Interviewer: Which surface of the target does the binder cover?

Designer: The target is large ribosomal subunit protein eL31 from Nitrososphaerota. The binder, an antibody Fv, lies along the strand near its N terminus and reaches neighbouring strands and helices, a surface mixing hydrophobic patches with charged side chains. All structures and binding outcomes here are computed predictions, not measurements.

Interviewer: The target sequence is: MSEVVLERIYTVPLGDAYEASRKRRAKKAINLLREFAQRHMKAEDVRISEGVNQLIWSRGAEKPPKKITVLMRKDKDGIVRVMLPGEVEREEKER

The starting antibody is: VH: QVQLVQSGAEVKKPGASVKVSCKAFGYDFTDGLLHWVRQAPGQGLEWVGWIDPDLGYTNYAQKFQGRVTMTRDTSISTAYMELSRLRSDDTAVYYCARWGWDPDSDELEIYWGQGTMVTVSS VL: DIQMTQSPSSVSASVGDRVTIACRASQSVGLQLNWYQQRPGKAPQLLIYAASNLKSGVPSRFSGSGSGTDFTLTINSLQPEDFATYYCQQDRRLRLTFGGGTKLEIK

Folding the sequences together gives this model.
Amino acid sequence: MSEVVLERIYTVPLGDAYEASRKRRAKKAINLLREFAQRHMKAEDVRISEGVNQLIWSRGAEKPPKKITVLMRKDKDGIVRVMLPGEVEREEKER
Amino acid sequence: QVQLVQSGAEVKKPGASVKVSCKAFGYDFTDGLLHWVRQAPGQGLEWVGWIDPDLGYTNYAQKFQGRVTMTRDTSISTAYMELSRLRSDDTAVYYCARWGWDPDSDELEIYWGQGTMVTVSS
Amino acid sequence: DIQMTQSPSSVSASVGDRVTIACRASQSVGLQLNWYQQRPGKAPQLLIYAASNLKSGVPSRFSGSGSGTDFTLTINSLQPEDFATYYCQQDRRLRLTFGGGTKLEIK
């Protein structure tokens, strides 16, 4: 595993996802989250965790959350992983 | 104005429990994480744990596992820390602190409560 | 958990002096190191985040440096209001840990 050089807790606004057509809102929310991470963590390669993805899709395509609190973890290779805070502890134990 | 207001000082006997509250004003209570940090008289800062006020997930320092419970009530923007089986060395000021990055300023934003003195004496 | 060792435990200095405080982590924290100032009877206040970034409103005489396991807080040209206790703290893990503190006292 590459050394982690930066981690941040963000509460990311996802309300603009509701400007997309109803069936595309959850996908738009994922894209908004990715774009937020790219901008604020200065990275091209952003990887959304399974837990974050499941949370955003949990109420179906039409009702993503309007905000989400995540940990964004950047490693020395410039890869940013977007994770739920609870996933971070679990992931570190498995390593 | 962002503010975390904590409950008043408590005096307890060994073996009892204490529940400290932390009410948020001036920001969305479910933003960020809420940490609890204590400081014994004349001593340094010691992390107790955190709660995610939105999802309710918690994580506790090993020292407090089994004795601490962190909860929240989002309808009144209030977090709670309950510490059981109190000992004299639990005497400390207990702080709540909201922890998160502000996307507008791109800075770490921490808002501290005023602290709650908990005194444990026989 | 990551242990944070802070040195010295106290410093006696005069107004105008340059003071440095060291912080060492038991394992690498990358840049995830914060510095706090605490005045008696008050909650800690964030000075520096991510090793070297000054929090808005913090005077430029404060600076931070380091990465990995070794970090330094520097105060250039000490002022009367700087006499307080300083803590380092890692947030590489959400299980936060603090250094033992450095009390800065007037000589």
């Amino acid at each position: 595993m590459s050394e982690v050089v930066l981690e941040r807790i963000y509460t990311v606004p996802l309300g603009d996802a509701y400007e997309a057509s109803r069936k595309r809102r959850a996908k738009k929310a994922i894209n908004l989250l990715r774009e937020f991470a790219q901008r604020h963590m200065k990275a091209e390669d952003v990887r959304i965790s399974e837990g974050v993805n499941q949370l955003i899709w949990s109420r179906g395509a039409e009702k993503p959350p309007k905000k989400i609190t995540v940990l964004m973890r950047k490693d020395k290779d410039g890869i940013v992983r977007v994770m739920l805070p609870g996933e971070v502890e679990r992931e570190e134990k498995e390593r | 104005q962002v503010q975390l207001v904590q409950s008043g000082a408590e005096v307890k006997k060994p073996g009892a429990s204490v529940k400290v509250s932390c009410k948020a004003f001036g920001y969305d209570f479910t933003d960020g994480l809420l940490h609890w940090v204590r400081q014994a008289p004349g001593q340094g800062l010691e992390w107790v744990g955190w709660i995610d006020p939105d999802l309710g997930y918690t994580n506790y320092a090993q020292k407090f596992q089994g004795r601490v419970t962190m909860t929240r009530d989002t309808s009144i923007s209030t977090a709670y820390m309950e510490l059981s089986r109190l000992r004299s060395d639990d005497t400390a000021v207990y702080y709540c602190a909201r922890w998160g990055w502000d996307p507008d300023s791109d800075e770490l934003e921490i808002y501290w409560g005023q602290g709650t003195m908990v005194t444990v004496s026989s | 958990d990551i242990q944070m060792t802070q040195s010295p435990s106290s410093v006696s200095a005069s107004v105008g002096d340059r003071v440095t405080i060291a912080c060492r982590a038991s394992q690498s924290v990358g840049l995830q190191l914060n510095w706090y100032q605490q005045r008696p009877g008050k909650a800690p206040q964030l000075l520096i985040y991510a090793a070297s970034n000054l929090k808005s409103g913090v005077p430029s005489r404060f600076s931070g440096s380091g990465s990995g396991t070794d970090f330094t807080l520097t105060i250039n040209s000490l002022q009367p209001e700087d006499f307080a206790t300083y803590y380092c703290q890692q947030d590489r893990r959400l299980r936060l840990t603090f250094g033992g503190g450095t009390k800065l006292e007037i000589k």

Numbering runs sequentially along each chain. What happens in the first step, light-chain glutamine 32 to tyrosine?

Designer: It is predicted to be neutral, so the parent sequence, our best so far, stands. In CDR-L1, Gln32 rests against target Leu6 and Glu7 and hydrogen bonds to the Glu7 backbone. Tyrosine instead touches target Leu6 and Arg8, and the pose shifts. Heavy-chain Asp54 gains a hydrogen bond to target Thr69 while heavy-chain Trp101 loses its hold on target Ile9, so gains and losses may cancel.

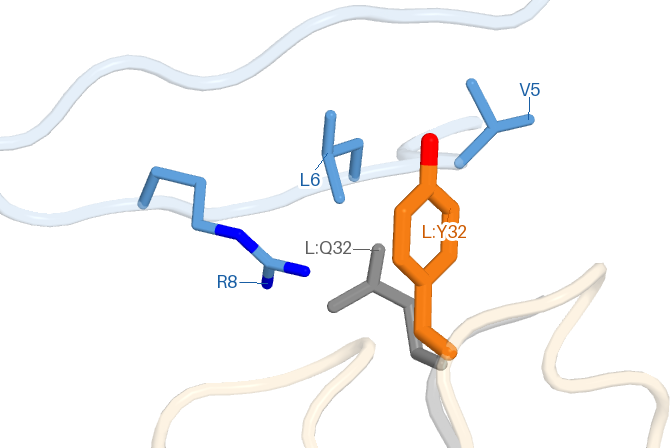
Light-chain glutamine 32 (gray) to tyrosine (orange), with target Val5, Leu6 and Arg8 (blue) and the old binder laid onto the new pose. Throughout, dashed lines are the polar contacts of just the one model drawn; the discussion ignores those that don't recur across predictions.

Interviewer: And light-chain leucine 31 to glycine?

Designer: Computed binding is about level, and the replacement is not kept. This CDR-L1 leucine only grazes target Val5, and glycine makes no lasting contact, suggesting that the side chain contributes little.

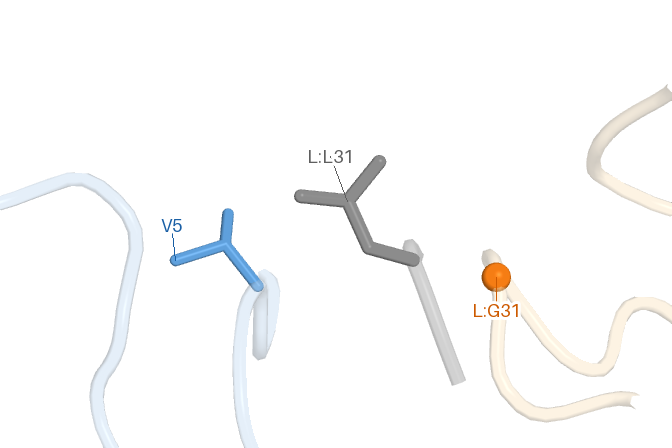
Light-chain leucine 31 to glycine, beside target Val5.

Interviewer: What about heavy-chain aspartate 28 to arginine?

Designer: Computed binding goes down, so aspartate stays. In CDR-H1 it forms a salt bridge with target Lys67. The arginine variant cannot be placed reliably, but facing that lysine with another positive charge is a plausible cost.

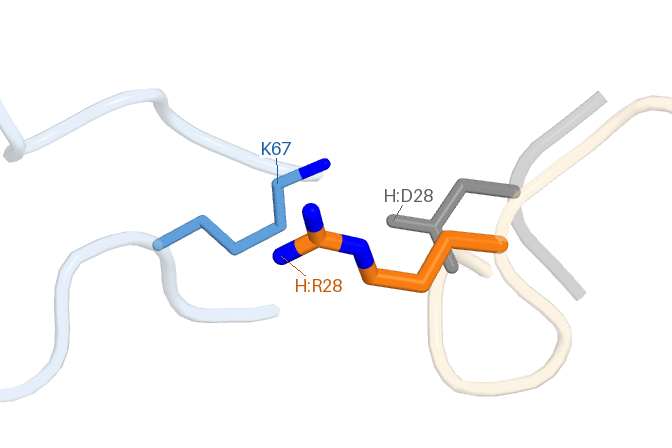
Heavy-chain aspartate 28 to arginine, beside target Lys67.

Interviewer: How does heavy-chain tryptophan 101 to threonine fare?

Designer: It is expected to enhance affinity greatly, and this becomes the parent sequence. The CDR-H3 tryptophan lies against target Arg8, Ile9 and Tyr10, with a backbone-to-backbone hydrogen bond to Ile9. Threonine gives up the Ile9 packing, keeps the rest, and adds a side-chain hydrogen bond to the Ile9 backbone. A short hydroxyl-bearing side chain seems to suit this exposed strand edge. Heavy-chain Asp106 also gains contacts with target Arg8 and His40, although light-chain Arg93 loses its salt bridge to target Glu92.

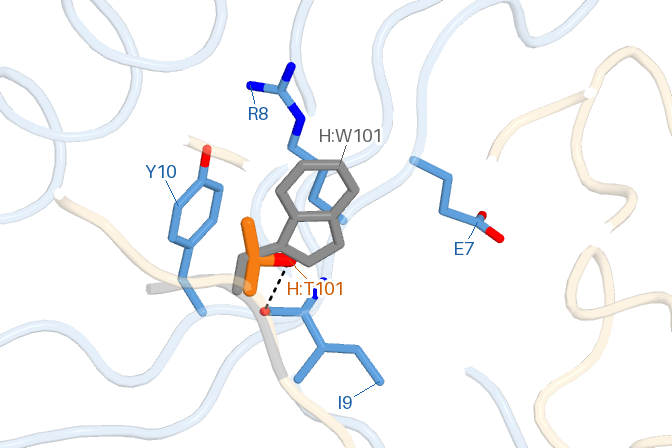
Heavy-chain tryptophan 101 to threonine, with target Glu7, Arg8, Ile9 and Tyr10.

Interviewer: What comes of heavy-chain leucine 33 to valine?

Designer: It is predicted to be severely damaging and is dropped. Leu33, in CDR-H1, sits against target Ile9 and Pro85. Valine yields no trustworthy pose; though also hydrophobic, it may be too short to span that patch.

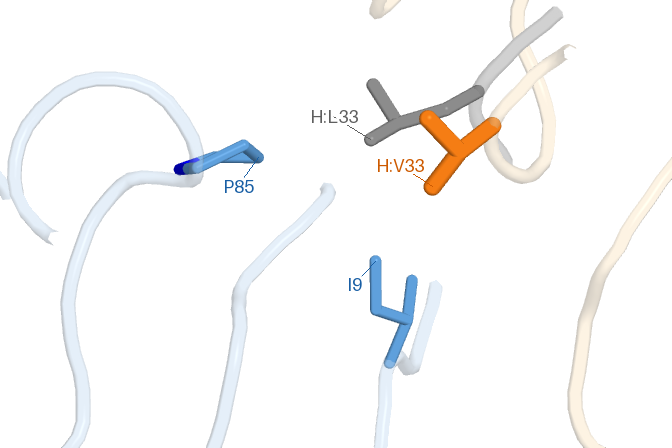
Heavy-chain leucine 33 to valine, with target Ile9 and Pro85.

Interviewer: And heavy-chain threonine 101 to serine?

Designer: That is expected to reduce affinity, so threonine remains. Serine retains the backbone pairing with target Ile9 and the contact with Tyr10, but loses the Arg8 packing and the side-chain hydrogen bond. Since both residues carry a hydroxyl, threonine's methyl group probably helps by adding surface and orienting it.

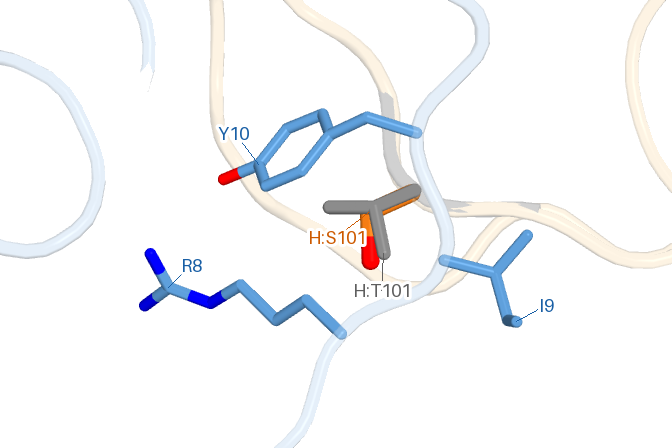
Heavy-chain threonine 101 to serine, with target Arg8, Ile9 and Tyr10.

Interviewer: What does heavy-chain leucine 33 to asparagine do?

Designer: Computed binding goes down sharply, and leucine is retained. No dependable arrangement emerges, but a polar amide is a poor match for target Ile9 and Pro85. Together with valine, this suggests the position needs both reach and hydrophobicity.

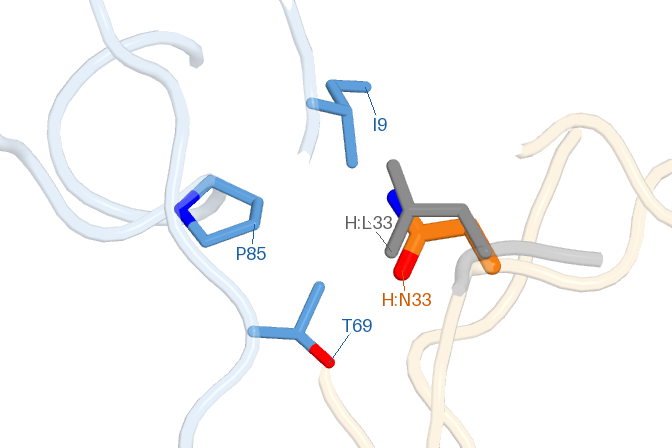
Heavy-chain leucine 33 to asparagine, laid onto the earlier design's pose, with target Ile9, Thr69 and Pro85.

Interviewer: How about heavy-chain glycine 32 to leucine?

Designer: It is predicted to destabilize the complex greatly, so glycine stays. This CDR-H1 residue hydrogen bonds through its backbone to target Thr11. The variant's structure is uncertain, but a bulky side chain could block that close approach or disfavour a loop shape that glycine allows.

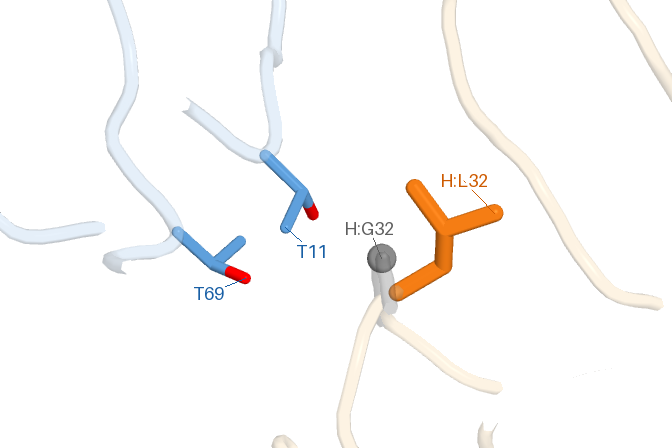
Heavy-chain glycine 32 to leucine, with target Thr11 and Thr69.

Interviewer: What is the outcome for heavy-chain aspartate 106 to glutamine?

Designer: The replacement is predicted to be strongly deleterious and is set aside. From CDR-H3, Asp106 forms a salt bridge with target Arg8 and hydrogen bonds to Tyr10 and His40. Glutamine, which leaves the pose unresolved, is uncharged and longer, and either difference could upset this network.

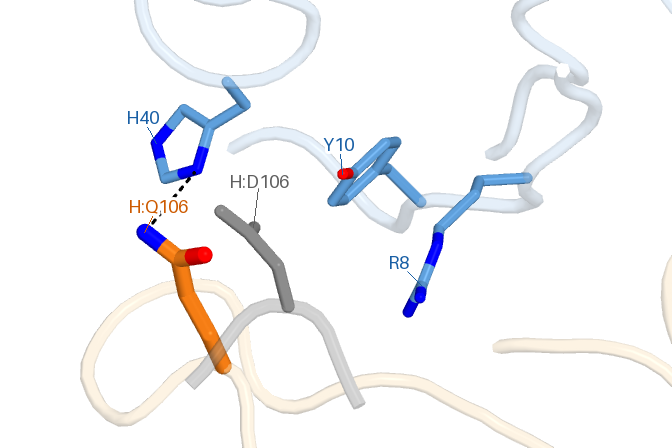
Heavy-chain aspartate 106 to glutamine, with target Arg8, Tyr10 and His40.

Interviewer: And light-chain leucine 94 to serine?

Designer: Computed binding goes down a long way, leaving the parent sequence unchanged. This CDR-L3 leucine nestles against target Leu71, Pro85 and Val88. The serine variant has no reliable placement, and a small polar group presumably cannot cover that hydrophobic patch.

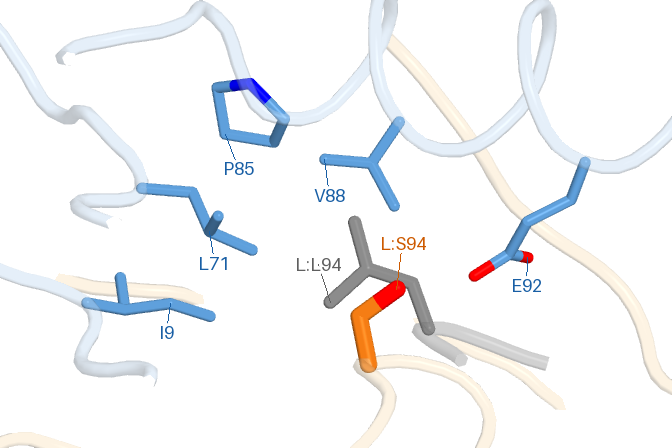
Light-chain leucine 94 to serine, with target Ile9, Leu71, Pro85 and Val88.

Interviewer: What happens with light-chain glutamine 32 to histidine?

Designer: It is expected to reduce affinity greatly, so glutamine stays. Gln32 contacts target Glu7 and bonds to its backbone, whereas histidine gives no convincing pose. Yet tyrosine loses that bond without penalty in the starting antibody, so the contacts alone do not explain this drop.

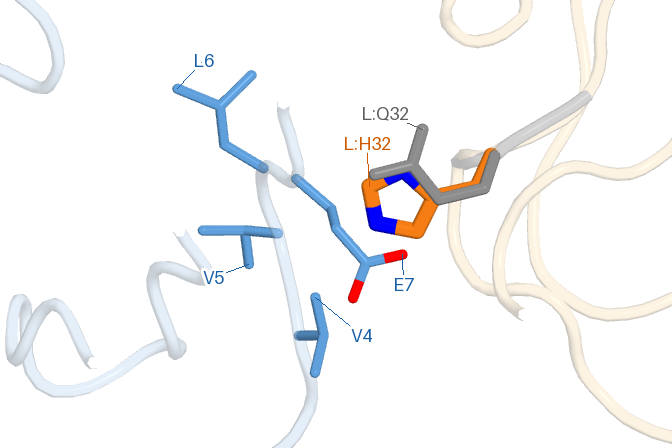
Light-chain glutamine 32 to histidine, laid onto the earlier design's pose, with target Val4 through Glu7.

Interviewer: What about heavy-chain aspartate 31 to proline?

Designer: This step is predicted to be highly damaging and is not carried forward. Asp31, in CDR-H1, touches target Thr11 and forms a salt bridge with Lys67. The variant's contacts are uncertain, but proline removes the charge and constrains the backbone, and both may matter.

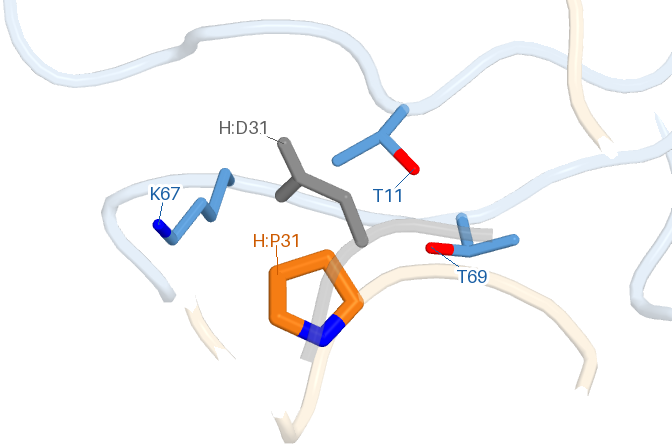
Heavy-chain aspartate 31 to proline, with target Thr11, Lys67 and Thr69.

Interviewer: And light-chain arginine 92 to tyrosine?

Designer: Computed binding goes up markedly, making this the parent sequence. The CDR-L3 arginine forms a salt bridge with target Glu7 but sits near target Arg73 and Arg95. Tyrosine instead leans on target Val4, so relief from repulsion plus nonpolar contact may outweigh the lost bridge. Elsewhere, light-chain Ser28 gains a hydrogen bond to target Glu3 and heavy-chain Tyr57 meets target Gly86, while some heavy-chain packing against target Arg8 and Glu89 disappears.

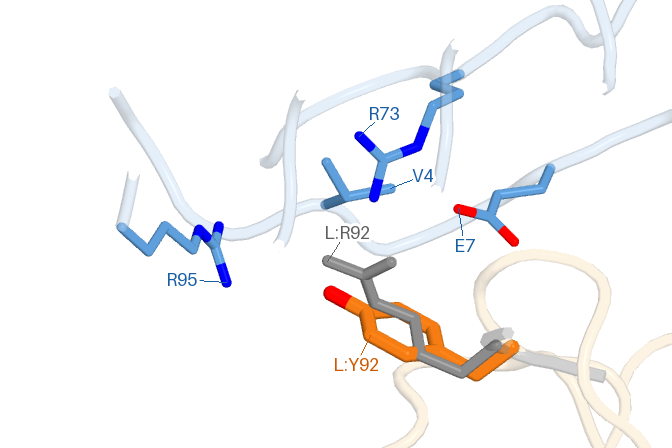
Light-chain arginine 92 to tyrosine, with target Val4, Glu7, Arg73 and Arg95.

Interviewer: How does heavy-chain aspartate 28 to serine fare?

Designer: It is predicted to be tolerated, with no clear gain, so aspartate remains. A hydrogen bond to target Lys67 takes the place of the salt bridge. Given the arginine result, a neutral polar partner seems sufficient for that lysine, while a positive one seems unsuitable.

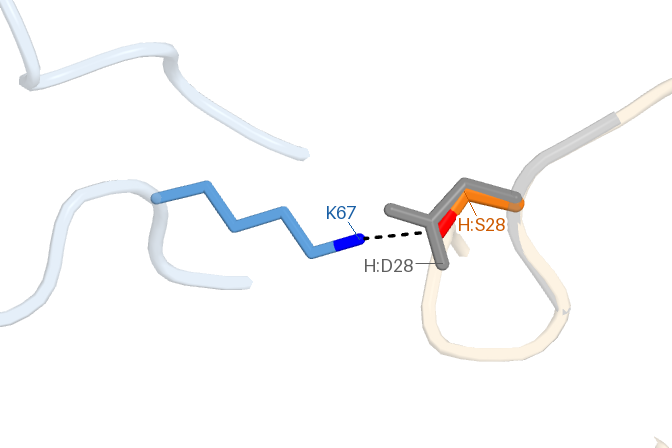
Heavy-chain aspartate 28 to serine, beside target Lys67.

Interviewer: What comes of light-chain glutamine 32 to leucine?

Designer: It is predicted to destabilize the complex and is dropped. Leucine keeps the packing against target Leu6 and Glu7 and adds Val4, but cannot hydrogen bond to the Glu7 backbone. Light-chain Leu31 switches its backbone pairing from target Val5 to Val4, and light-chain Ser28 and Arg93 lose hydrogen bonds to target Glu3 and Glu7. The extra packing apparently fails to compensate here, whereas tyrosine's shifted pose may do so.

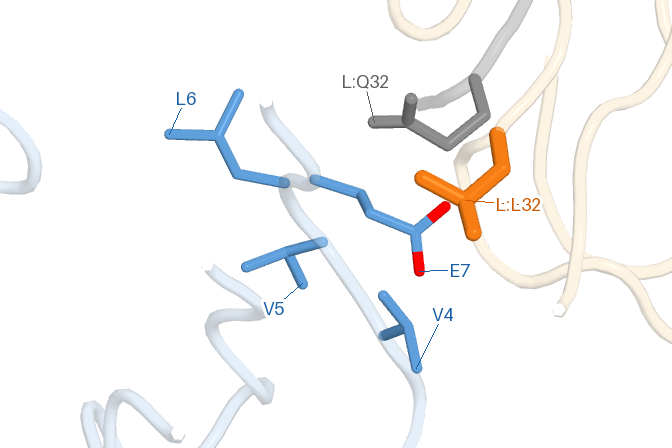
Light-chain glutamine 32 to leucine, with target Val4 through Glu7.

Interviewer: And heavy-chain tyrosine 57 to proline?

Designer: Computed binding hardly moves, and tyrosine stays. In CDR-H2 it lies against target Gly86, which proline only brushes, while light-chain Arg93 regains its salt bridge to target Glu92. The lost contact is perhaps minor, or offset by that gain.

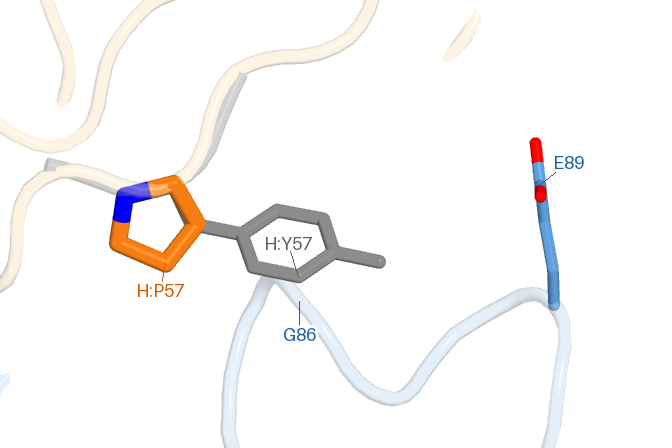
Heavy-chain tyrosine 57 to proline, with target Gly86 and Glu89.

Interviewer: Which design is best overall?

Designer: The one combining heavy-chain tryptophan 101 to threonine with light-chain arginine 92 to tyrosine. Its predicted binding is far better than the starting antibody's, and its interface is modelled with confidence. Its sequence is: VH: QVQLVQSGAEVKKPGASVKVSCKAFGYDFTDGLLHWVRQAPGQGLEWVGWIDPDLGYTNYAQKFQGRVTMTRDTSISTAYMELSRLRSDDTAVYYCARWGTDPDSDELEIYWGQGTMVTVSS VL: DIQMTQSPSSVSASVGDRVTIACRASQSVGLQLNWYQQRPGKAPQLLIYAASNLKSGVPSRFSGSGSGTDFTLTINSLQPEDFATYYCQQDYRLRLTFGGGTKLEIK

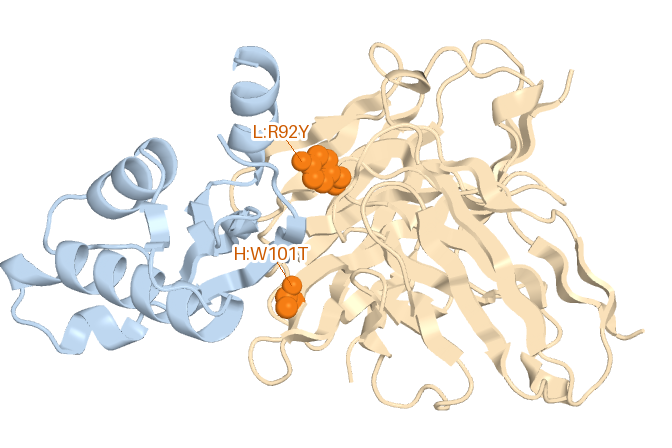
The final complex, with the target pale blue, the binder pale orange and side chains that differ from the start as orange spheres.

Interviewer: So what does this target want from a binder?

Designer: The predictions favor hydrogen bonds along the target's N-terminal strand, from heavy-chain Thr101 to Ile9, heavy-chain Gly32 to Thr11 and light-chain Gln32 to Glu7. They favor leucines at heavy-chain 33 and light-chain 94 over the hydrophobic patch of target Ile9, Leu71 and Pro85. Aspartate suits heavy-chain 31, facing target Lys67, and heavy-chain 106, beside target Arg8, Tyr10 and His40. At light-chain 92, uncharged tyrosine is preferred to arginine.

There appears to be latitude at light-chain 31 and heavy-chain 57, and for serine at heavy-chain 28 or tyrosine at light-chain 32, though not histidine or leucine there. The predictions argue against positive charge at heavy-chain 28, shorter or polar substitutes for the two patch leucines, proline at heavy-chain 31, and bulk at heavy-chain 32 or 101.